# A Two-Helix Minibinder on a Helix-Turn-Helix Protein: A Study in Substitutions

The target was a helix-turn-helix protein from Eubacteriales, and the binder a minibinder of 63 residues.

Target sequence: MREKSIYQRAREQSGLTQEKAAELLNIATETIASYECGRRNIPDDIVVDMAELYDCPILCYKHLRKKGTGKTLPEVDVTSLSHAVVMLLKNVDDVREQSNKMLNIAYDNIIDEEEFEEWHRVLNCINGLQKSCLTIQYCRGGY

Starting binder sequence: MSEESMFKIIEVAFEFANQLKKFFEEVFESAKKGIMDAEEFRQRKNDLFDDFWEEVREIEKSS

A model of the two together, with the target as the first chain:
Amino acid sequence: MREKSIYQRAREQSGLTQEKAAELLNIATETIASYECGRRNIPDDIVVDMAELYDCPILCYKHLRKKGTGKTLPEVDVTSLSHAVVMLLKNVDDVREQSNKMLNIAYDNIIDEEEFEEWHRVLNCINGLQKSCLTIQYCRGGY
Amino acid sequence: MSEESMFKIIEVAFEFANQLKKFFEEVFESAKKGIMDAEEFRQRKNDLFDDFWEEVREIEKSS
Repeated sequence: MREKSIYQRAREQSGLTQEKAAELLNIATETIASYECGRRNIPDDIVVDMAELYDCPILCYKHLRKKGTGKTLPEVDVTSLSHAVVMLLKNVDDVREQSNKMLNIAYDNIIDEEEFEEWHRVLNCINGLQKSCLTIQYCRGGY
Repeated sequence: MSEESMFKIIEVAFEFANQLKKFFEEVFESAKKGIMDAEEFRQRKNDLFDDFWEEVREIEKSS
């Protein structure tokens, strides 16, 4: 009946009970229960500790997606896993195209303002690829 | 393709993006120092992408 939160799912996938996780995070068991059911907002530093303890790096990304519209909303409307994978692989092709531009620009071993801007565009494409990966992982999670 | 294979591809792509970031950090630093070997970096870039697609292809074959 009650949907499991991203924090509860991450803890259960790690094999830890609420009691054991609370002990290892050095907080009360009731506090973890309140975090997982949404009665109490989780401090960002606790989420970082959870991600490390649960061996779940994606947890921090999922947490940020819950907190706000401007920072964490997915840029891709993922309605099916197959569609998401196709878009992911298309993004890899886009990154390859941008990386070719970067290497052509850097050929003369001189960095000017235009080349510096193109470097940032390549990084943005790579960050977009990682964001797509995290978005698709979110769809698997099924909060 | 199976759901599990699709998630394997996503995991491979996430790690690939990390490899690309490290690679392009190296390219940027080498170009900044004026010691860039463009042909070597182009070959390493092609190897990174070829390895990625080979891994995707293997996952698709096993599904």

Every structure and binding outcome described here was computed; none was measured in an experiment.

The site on the target was built mainly from helices. Hydrophobic residues such as L81, V85, L89, V92, L103, W119, I126 and C133 made up much of it, while R96, N100, N104, Q130 and R140 offered charge or hydrogen bonds. A loop contributed N109, I110 and I111. In the starting model, the binder's helix 1 met target residues from L81 and I136 through to W119 and I111. A loop containing M36 led into helix 2, whose contacts ran from Y107 back to L89. Each variant below was compared with the incumbent, the best design up to that point.

1. The first variant carried V27A in helix 1 and F49Q in helix 2. Predicted binding was sharply reduced, and the incumbent stood. V27 had packed against the target's L103, and F49 against V92, V95 and R96. The model gave no trustworthy placement for the variant, so its new contacts cannot be read. Both substitutions removed hydrophobic bulk, which may have weakened the modelled interface, but their effects cannot be separated.

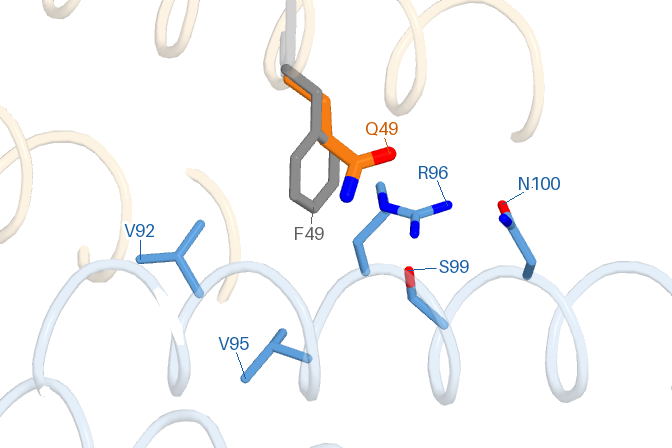
Close-up of F49Q with target residues V92, V95, R96, S99 and N100; the old side chain is gray, the new one orange and the target blue. These views use one predicted model apiece and draw its polar contacts as dashes; a bond that most other predictions lack is treated as absent in the text.

2. F24A in helix 1 was paired with I35A in the loop. Predicted binding was essentially unchanged, so the incumbent was kept. F24 had packed on the target's S99, M102, W119 and V122; A24 made only faint contact with M102, W119 and L123. I35 had no steady partner, and A35 came only marginally near N109. The contacts do not explain why so large a loss at position 24 cost so little.

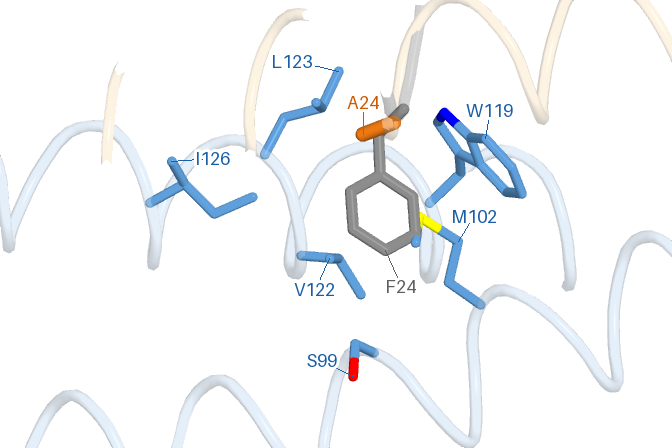
Close-up of F24A with target residues S99, M102, W119, V122, L123 and I126.

3. This variant combined E4Q and V27I, both in helix 1. Its predicted binding was about level with the incumbent's, which was retained. E4 had only grazed the target's R140, and Q4 lost even that. At position 27 the contact moved from L103 to M102, while F14 no longer packed on Q130. Isoleucine is hydrophobic like valine, which may be why the exchange was tolerated.

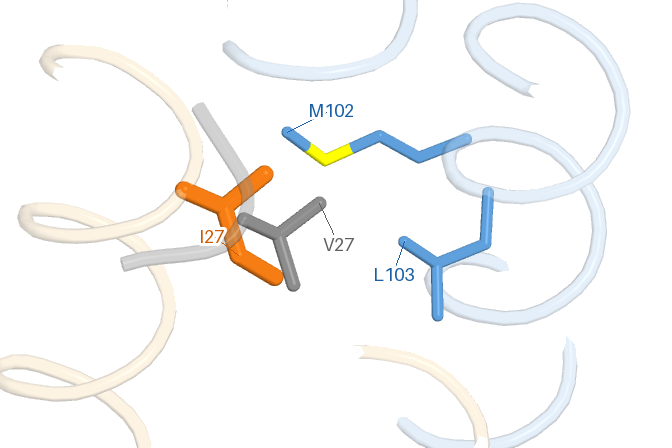
Close-up of V27I with target residues M102 and L103.

4. E4D in helix 1 came together with F52A in helix 2. The pair was computed to be strongly unfavorable and was dropped. F52 had packed on the target's L89 and V92, whereas E4 had touched R140 only lightly. No reliable pose emerged for the variant. Alanine is far smaller than phenylalanine, so lost hydrophobic contact at position 52 is a plausible cause, though E4D was not tested apart from it.

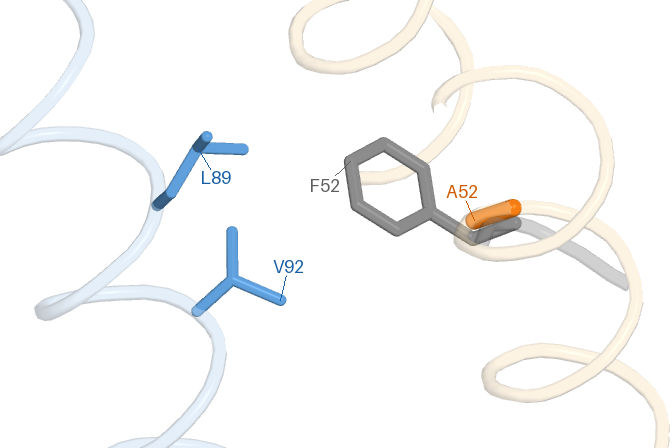
Close-up of F52A with target residues L89 and V92.

5. Two helix 1 substitutions, F24I and V27M, were made together. Predicted binding was reduced, and the incumbent remained. I24 kept W119 but lost the target's S99, M102 and V122; M27 still packed on L103, and K21 gained a hydrogen bond to N127. Isoleucine's smaller, non-aromatic side chain may have suited this spot poorly. Yet F24A had lost contacts at little predicted cost, so the explanation is incomplete.

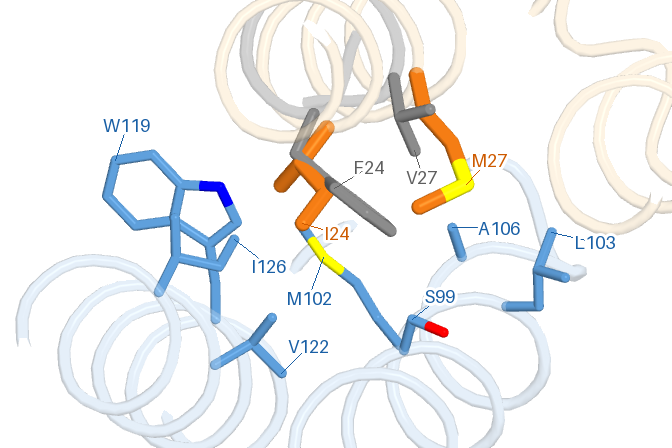
Close-up of F24I and V27M with target residues S99, M102, L103, A106, W119, V122 and I126.

6. I10A and E11D changed neighboring residues in helix 1. Predicted binding was improved, and this variant became the incumbent. I10 had packed on the target's V85, C133, I136 and Q137; A10 kept only I136. E11 had merely brushed Q137, but D11 formed a hydrogen bond with it, and K21 gained one to N127. The new polar contacts may have outweighed the lost hydrophobic ones, but the two substitutions were never separated.

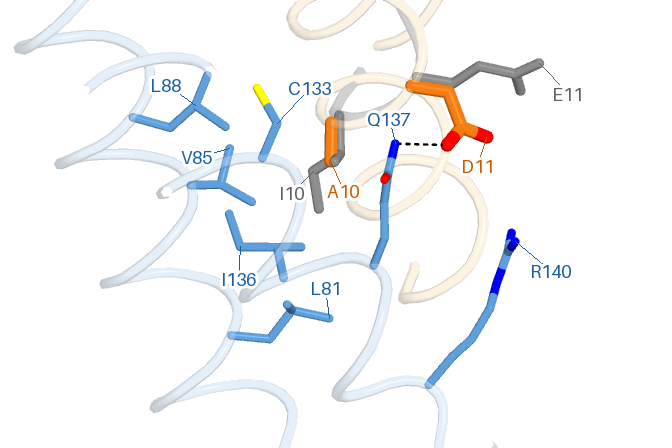
Close-up of I10A and E11D with target residues L81, V85, L88, C133, I136, Q137 and R140.

7. F7Y and A17P were both placed in helix 1. They were computed to be unfavorable together, and neither was carried forward. Y7 kept the packing of F7 on the target's L81, I136, C139 and R140, and its side chain added a hydrogen bond to the backbone of R140. P17 still packed on L129 and Q130, but F14 exchanged Q130 and C133 for Q137. Proline fits poorly within a helix, which makes A17P a reasonable suspect.

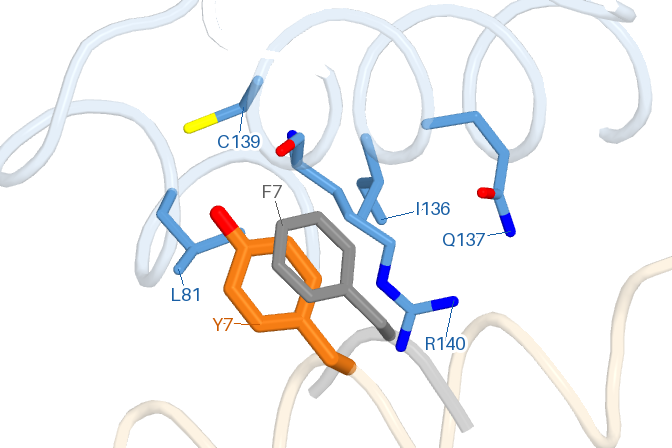
Close-up of F7Y with target residues L81, I136, Q137, C139 and R140.

8. M6F in helix 1 was joined by D50P in helix 2. Predicted binding was reduced, leaving the incumbent in place. F6 packed on the same target residues as M6 had: L81, S82 and V85. D50 had lain close to R96 with only slight contact, and P50 had no steady contact at all. Losing a negative charge near the positive R96 may have contributed, although M6F cannot be cleared.

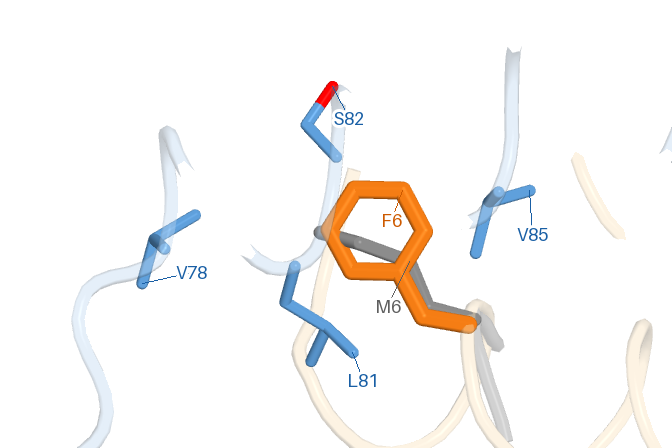
Close-up of M6F with target residues V78, L81, S82 and V85, the old binder laid onto the new pose.

9. E25D in helix 1 accompanied F49Y in helix 2. The result was a reduction in predicted binding, and the incumbent held. Y49 kept the target's V92 and R96 but lost V95; its side chain hydrogen-bonded to the backbone of R96. D25 lost a faint contact with W119. Elsewhere, L20 lost I126 and K45 lost S99. The added polar hydroxyl may have been poorly matched to the valines around position 49, but E25D remains a possible contributor.

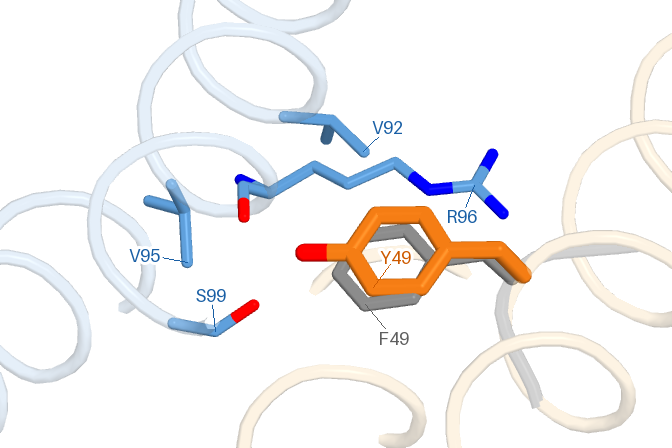
Close-up of F49Y with target residues V92, V95, R96 and S99, the old binder laid onto the new pose.

10. F7Y returned, this time with F16L, also in helix 1. Predicted binding was roughly unchanged, and the incumbent stayed. Y7 still packed on the target's L81, I136 and R140, but not C139, and its backbone hydrogen-bonded to Q137. L16 kept a marginal contact with V92 and lost one with L129. Tyrosine retains phenylalanine's aromatic ring, which may explain its tolerance here. The result also shifts suspicion for the earlier F7Y pair toward A17P.

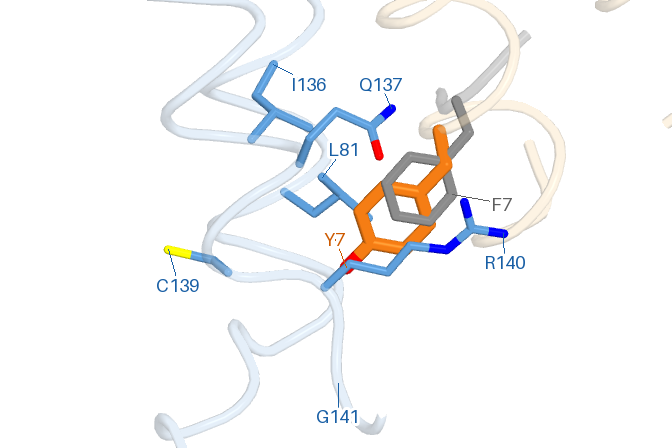
Close-up of F7Y with target residues L81, I136, Q137, C139, R140 and G141.

11. E3W and F16Y altered two positions in helix 1. Predicted binding was sharply reduced, and the variant was discarded. E3 had packed on the target's L81, while F16 had made only slight contact with V92 and L129. The model offered no dependable pose from which to read replacements. Tryptophan is much larger than glutamate and may have been hard to accommodate, but F16Y was not isolated.

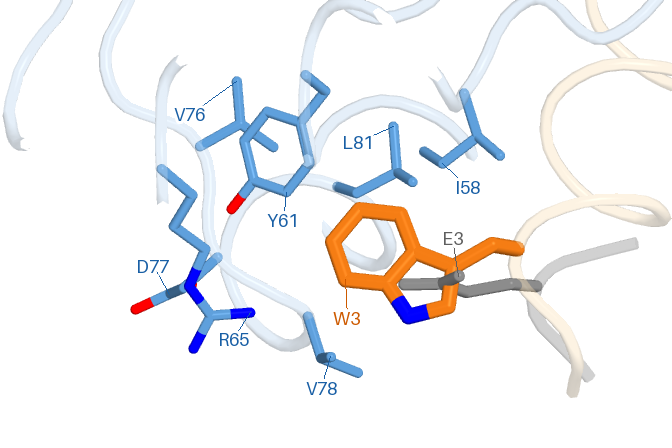
Close-up of E3W with target residues I58, Y61, R65, V76, D77, V78 and L81.

12. A38L and R42K were introduced in helix 2. Predicted binding came out much the same, so the incumbent was kept. L38 held the target's Y107 and added L103. K42 lost R42's hydrogen bond to N104, leaving light contact with L103 and N104, and F28 lost F116. Leucine's larger hydrophobic surface may have offset the lost polar contact.

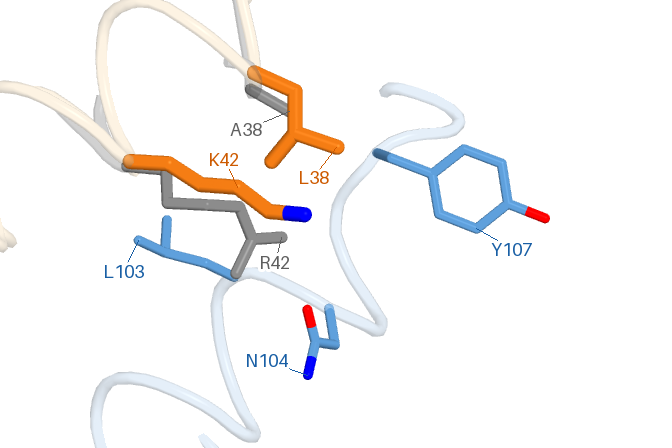
Close-up of A38L and R42K with target residues L103, N104 and Y107.

13. A31V in helix 1 was combined with F52Y in helix 2. The variant was computed to be unfavorable and went no further. V31 packed on the target's I111 just as A31 had. Y52 kept V92 but lost L89; W53 lost both, and F49 lost V92. A polar hydroxyl may sit poorly among these hydrophobic residues, though A31V was changed at the same time.

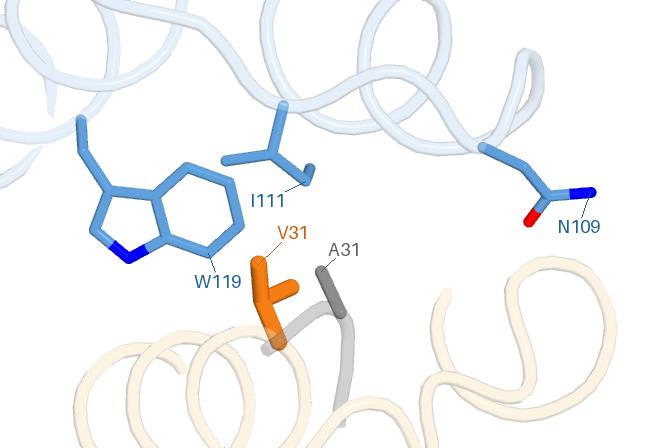
Close-up of A31V with target residues N109, I111 and W119.

14. The substitutions here were F14Y in helix 1 and K45D in helix 2. Predicted binding was improved, and both entered the new incumbent. Y14 packed on the target's Q130, C133 and L134, as F14 had. K45 had placed its positive charge near R96 while packing on S99 and L103 and hydrogen-bonding to N100. D45 kept L103 and hydrogen-bonded to S99, while F49 gained S99. Removing the like charge near R96 may have helped, but F14Y may share the credit.

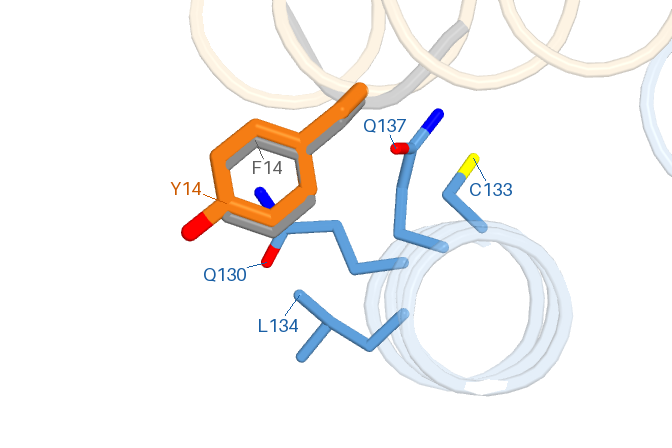
Close-up of F14Y with target residues Q130, C133, L134 and Q137.

15. A13D was made alongside F16L in helix 1. Predicted binding fell sharply, and the incumbent stood. A13 had packed on the target's L88; F16 had only light contact with V92 and L129. No confident placement was obtained. F16L had been tolerated beside F7Y, so A13D is the likelier cause: a charged side chain is a poor match for leucine.

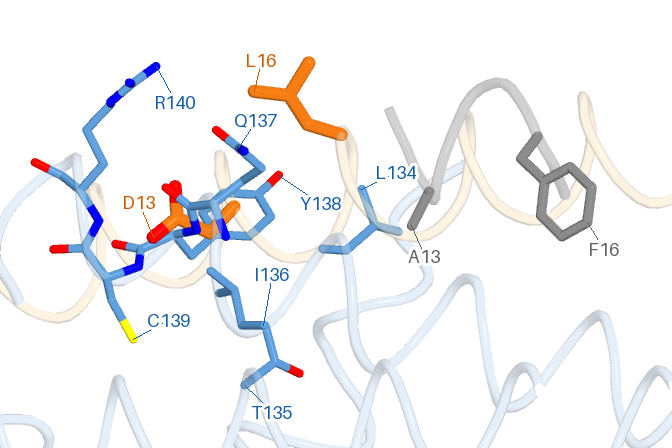
Close-up of A13D and F16L with target residues L134, T135, I136, Q137, Y138, C139 and R140, the variant laid onto the earlier design's pose.

16. F28E in helix 1 was tried with M36F in the loop. Predicted binding was reduced, and the incumbent was retained. E28 kept the target's W119 but lost I111 and F116. F36 held A106 and gained L103, while position 36 lost its backbone hydrogen bond to N109. D11 gained a salt bridge with R140. Replacing a hydrophobic ring with a charge beside I111 and F116 may have been costly.

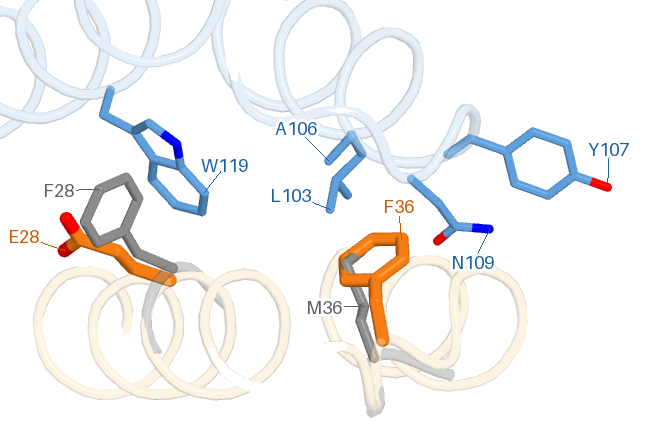
Close-up of M36F and F28E with target residues L103, A106, Y107, N109 and W119, the old binder laid onto the new pose.

17. E25Y in helix 1 and R42Y in helix 2 each introduced a tyrosine. Predicted binding was about unchanged, and the incumbent remained. Y25 packed on the target's W119 and L123, where E25 had barely reached W119. Y42 kept R42's packing on L103 and hydrogen bond to N104, and its side chain also bonded to the backbone of N104. F7 lost its backbone hydrogen bond to Q137. The contacts do not show why these additions brought no predicted gain.

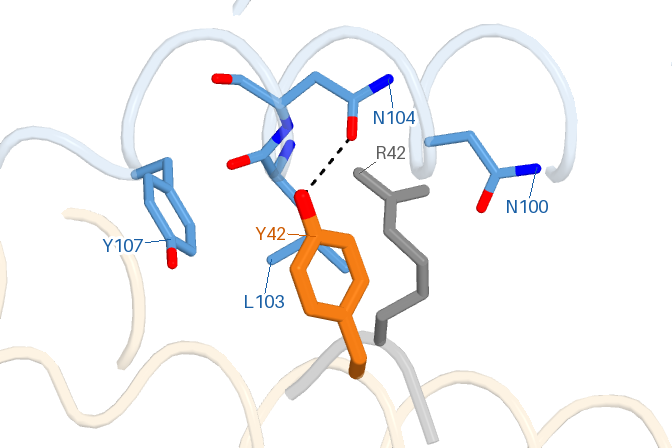
Close-up of R42Y with target residues N100, L103, N104 and Y107.

18. F28E appeared again, now with D45N in helix 2. The combination was computed to be unfavorable and was set aside. E28 again kept W119 and lost the target's I111 and F116. N45 preserved D45's contacts with S99 and L103 and added a hydrogen bond to N100. F28E was common to two variants with reduced predicted binding, which strengthens the case against a charge there, although D45N also removed a negative charge.

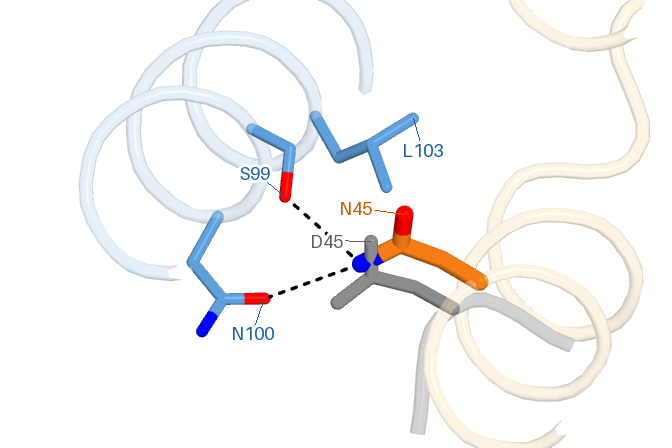
Close-up of D45N with target residues S99, N100 and L103.

19. K8Q and F24H were both made in helix 1. Predicted binding was improved, and the variant replaced the incumbent. Neither K8 nor Q8 had steady contact with the target. H24 kept the packing on S99, M102 and V122 and the backbone hydrogen bond to W119, and added a hydrogen bond to S99. D11 gained a salt bridge with R140. Histidine's polar ring may suit this mixed surface, but K8Q was not tested separately.

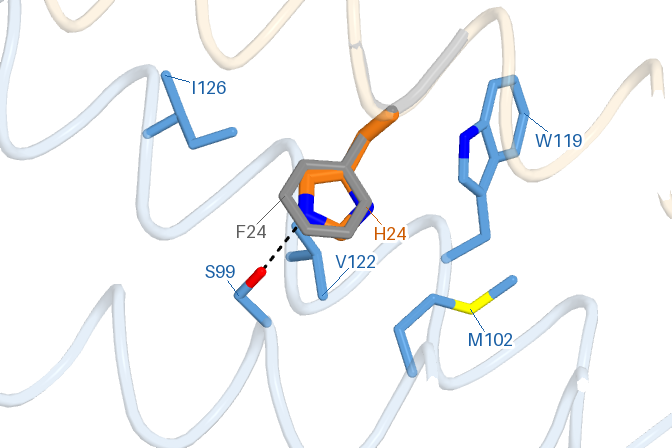
Close-up of F24H with target residues S99, M102, W119, V122 and I126.

The best design overall was this last incumbent, carrying K8Q, I10A, E11D, F14Y, F24H and K45D. Its predicted binding was far better than that of the starting design.

Best binder sequence: MSEESMFQIADVAYEFANQLKKFHEEVFESAKKGIMDAEEFRQRDNDLFDDFWEEVREIEKSS

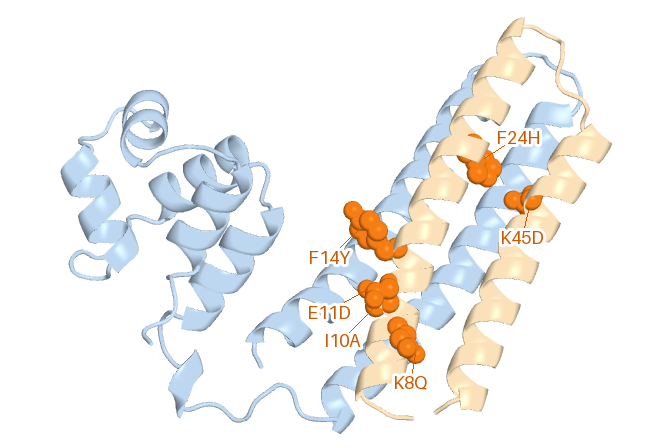
The whole final complex, with the target pale blue, the binder pale orange and the side chains that differ from the start shown as orange spheres.

What this target wants, according to the predictions, is a hydrophobic binder face with polar groups at selected points. In helix 2, positions 49 and 52 favored phenylalanine against L89, V92 and V95; smaller or more polar replacements accompanied reduced predicted binding, always with a second substitution present. In helix 1, F28 suited I111, F116 and W119, and glutamate there was unfavorable in both pairings. Position 7 accepted phenylalanine or tyrosine, and position 27 appeared to accept valine or isoleucine.

Polar groups were favored where they had partners: D11 near Q137 and R140, D45 near S99, and H24 beside S99 with M102 and V122 close by. Each arrived with another substitution, so its own contribution is uncertain. Position 24 also tolerated alanine, so its ring was not strictly required.

The predictions advise against a charge at position 13, facing L88, and suggest caution with proline at positions 17 and 50 and with tryptophan at position 3. A positive charge at position 45, near R96, also looks best avoided. Finally, added contacts alone are a weak guide: the tyrosines at 25 and 42 gained them without improving predicted binding.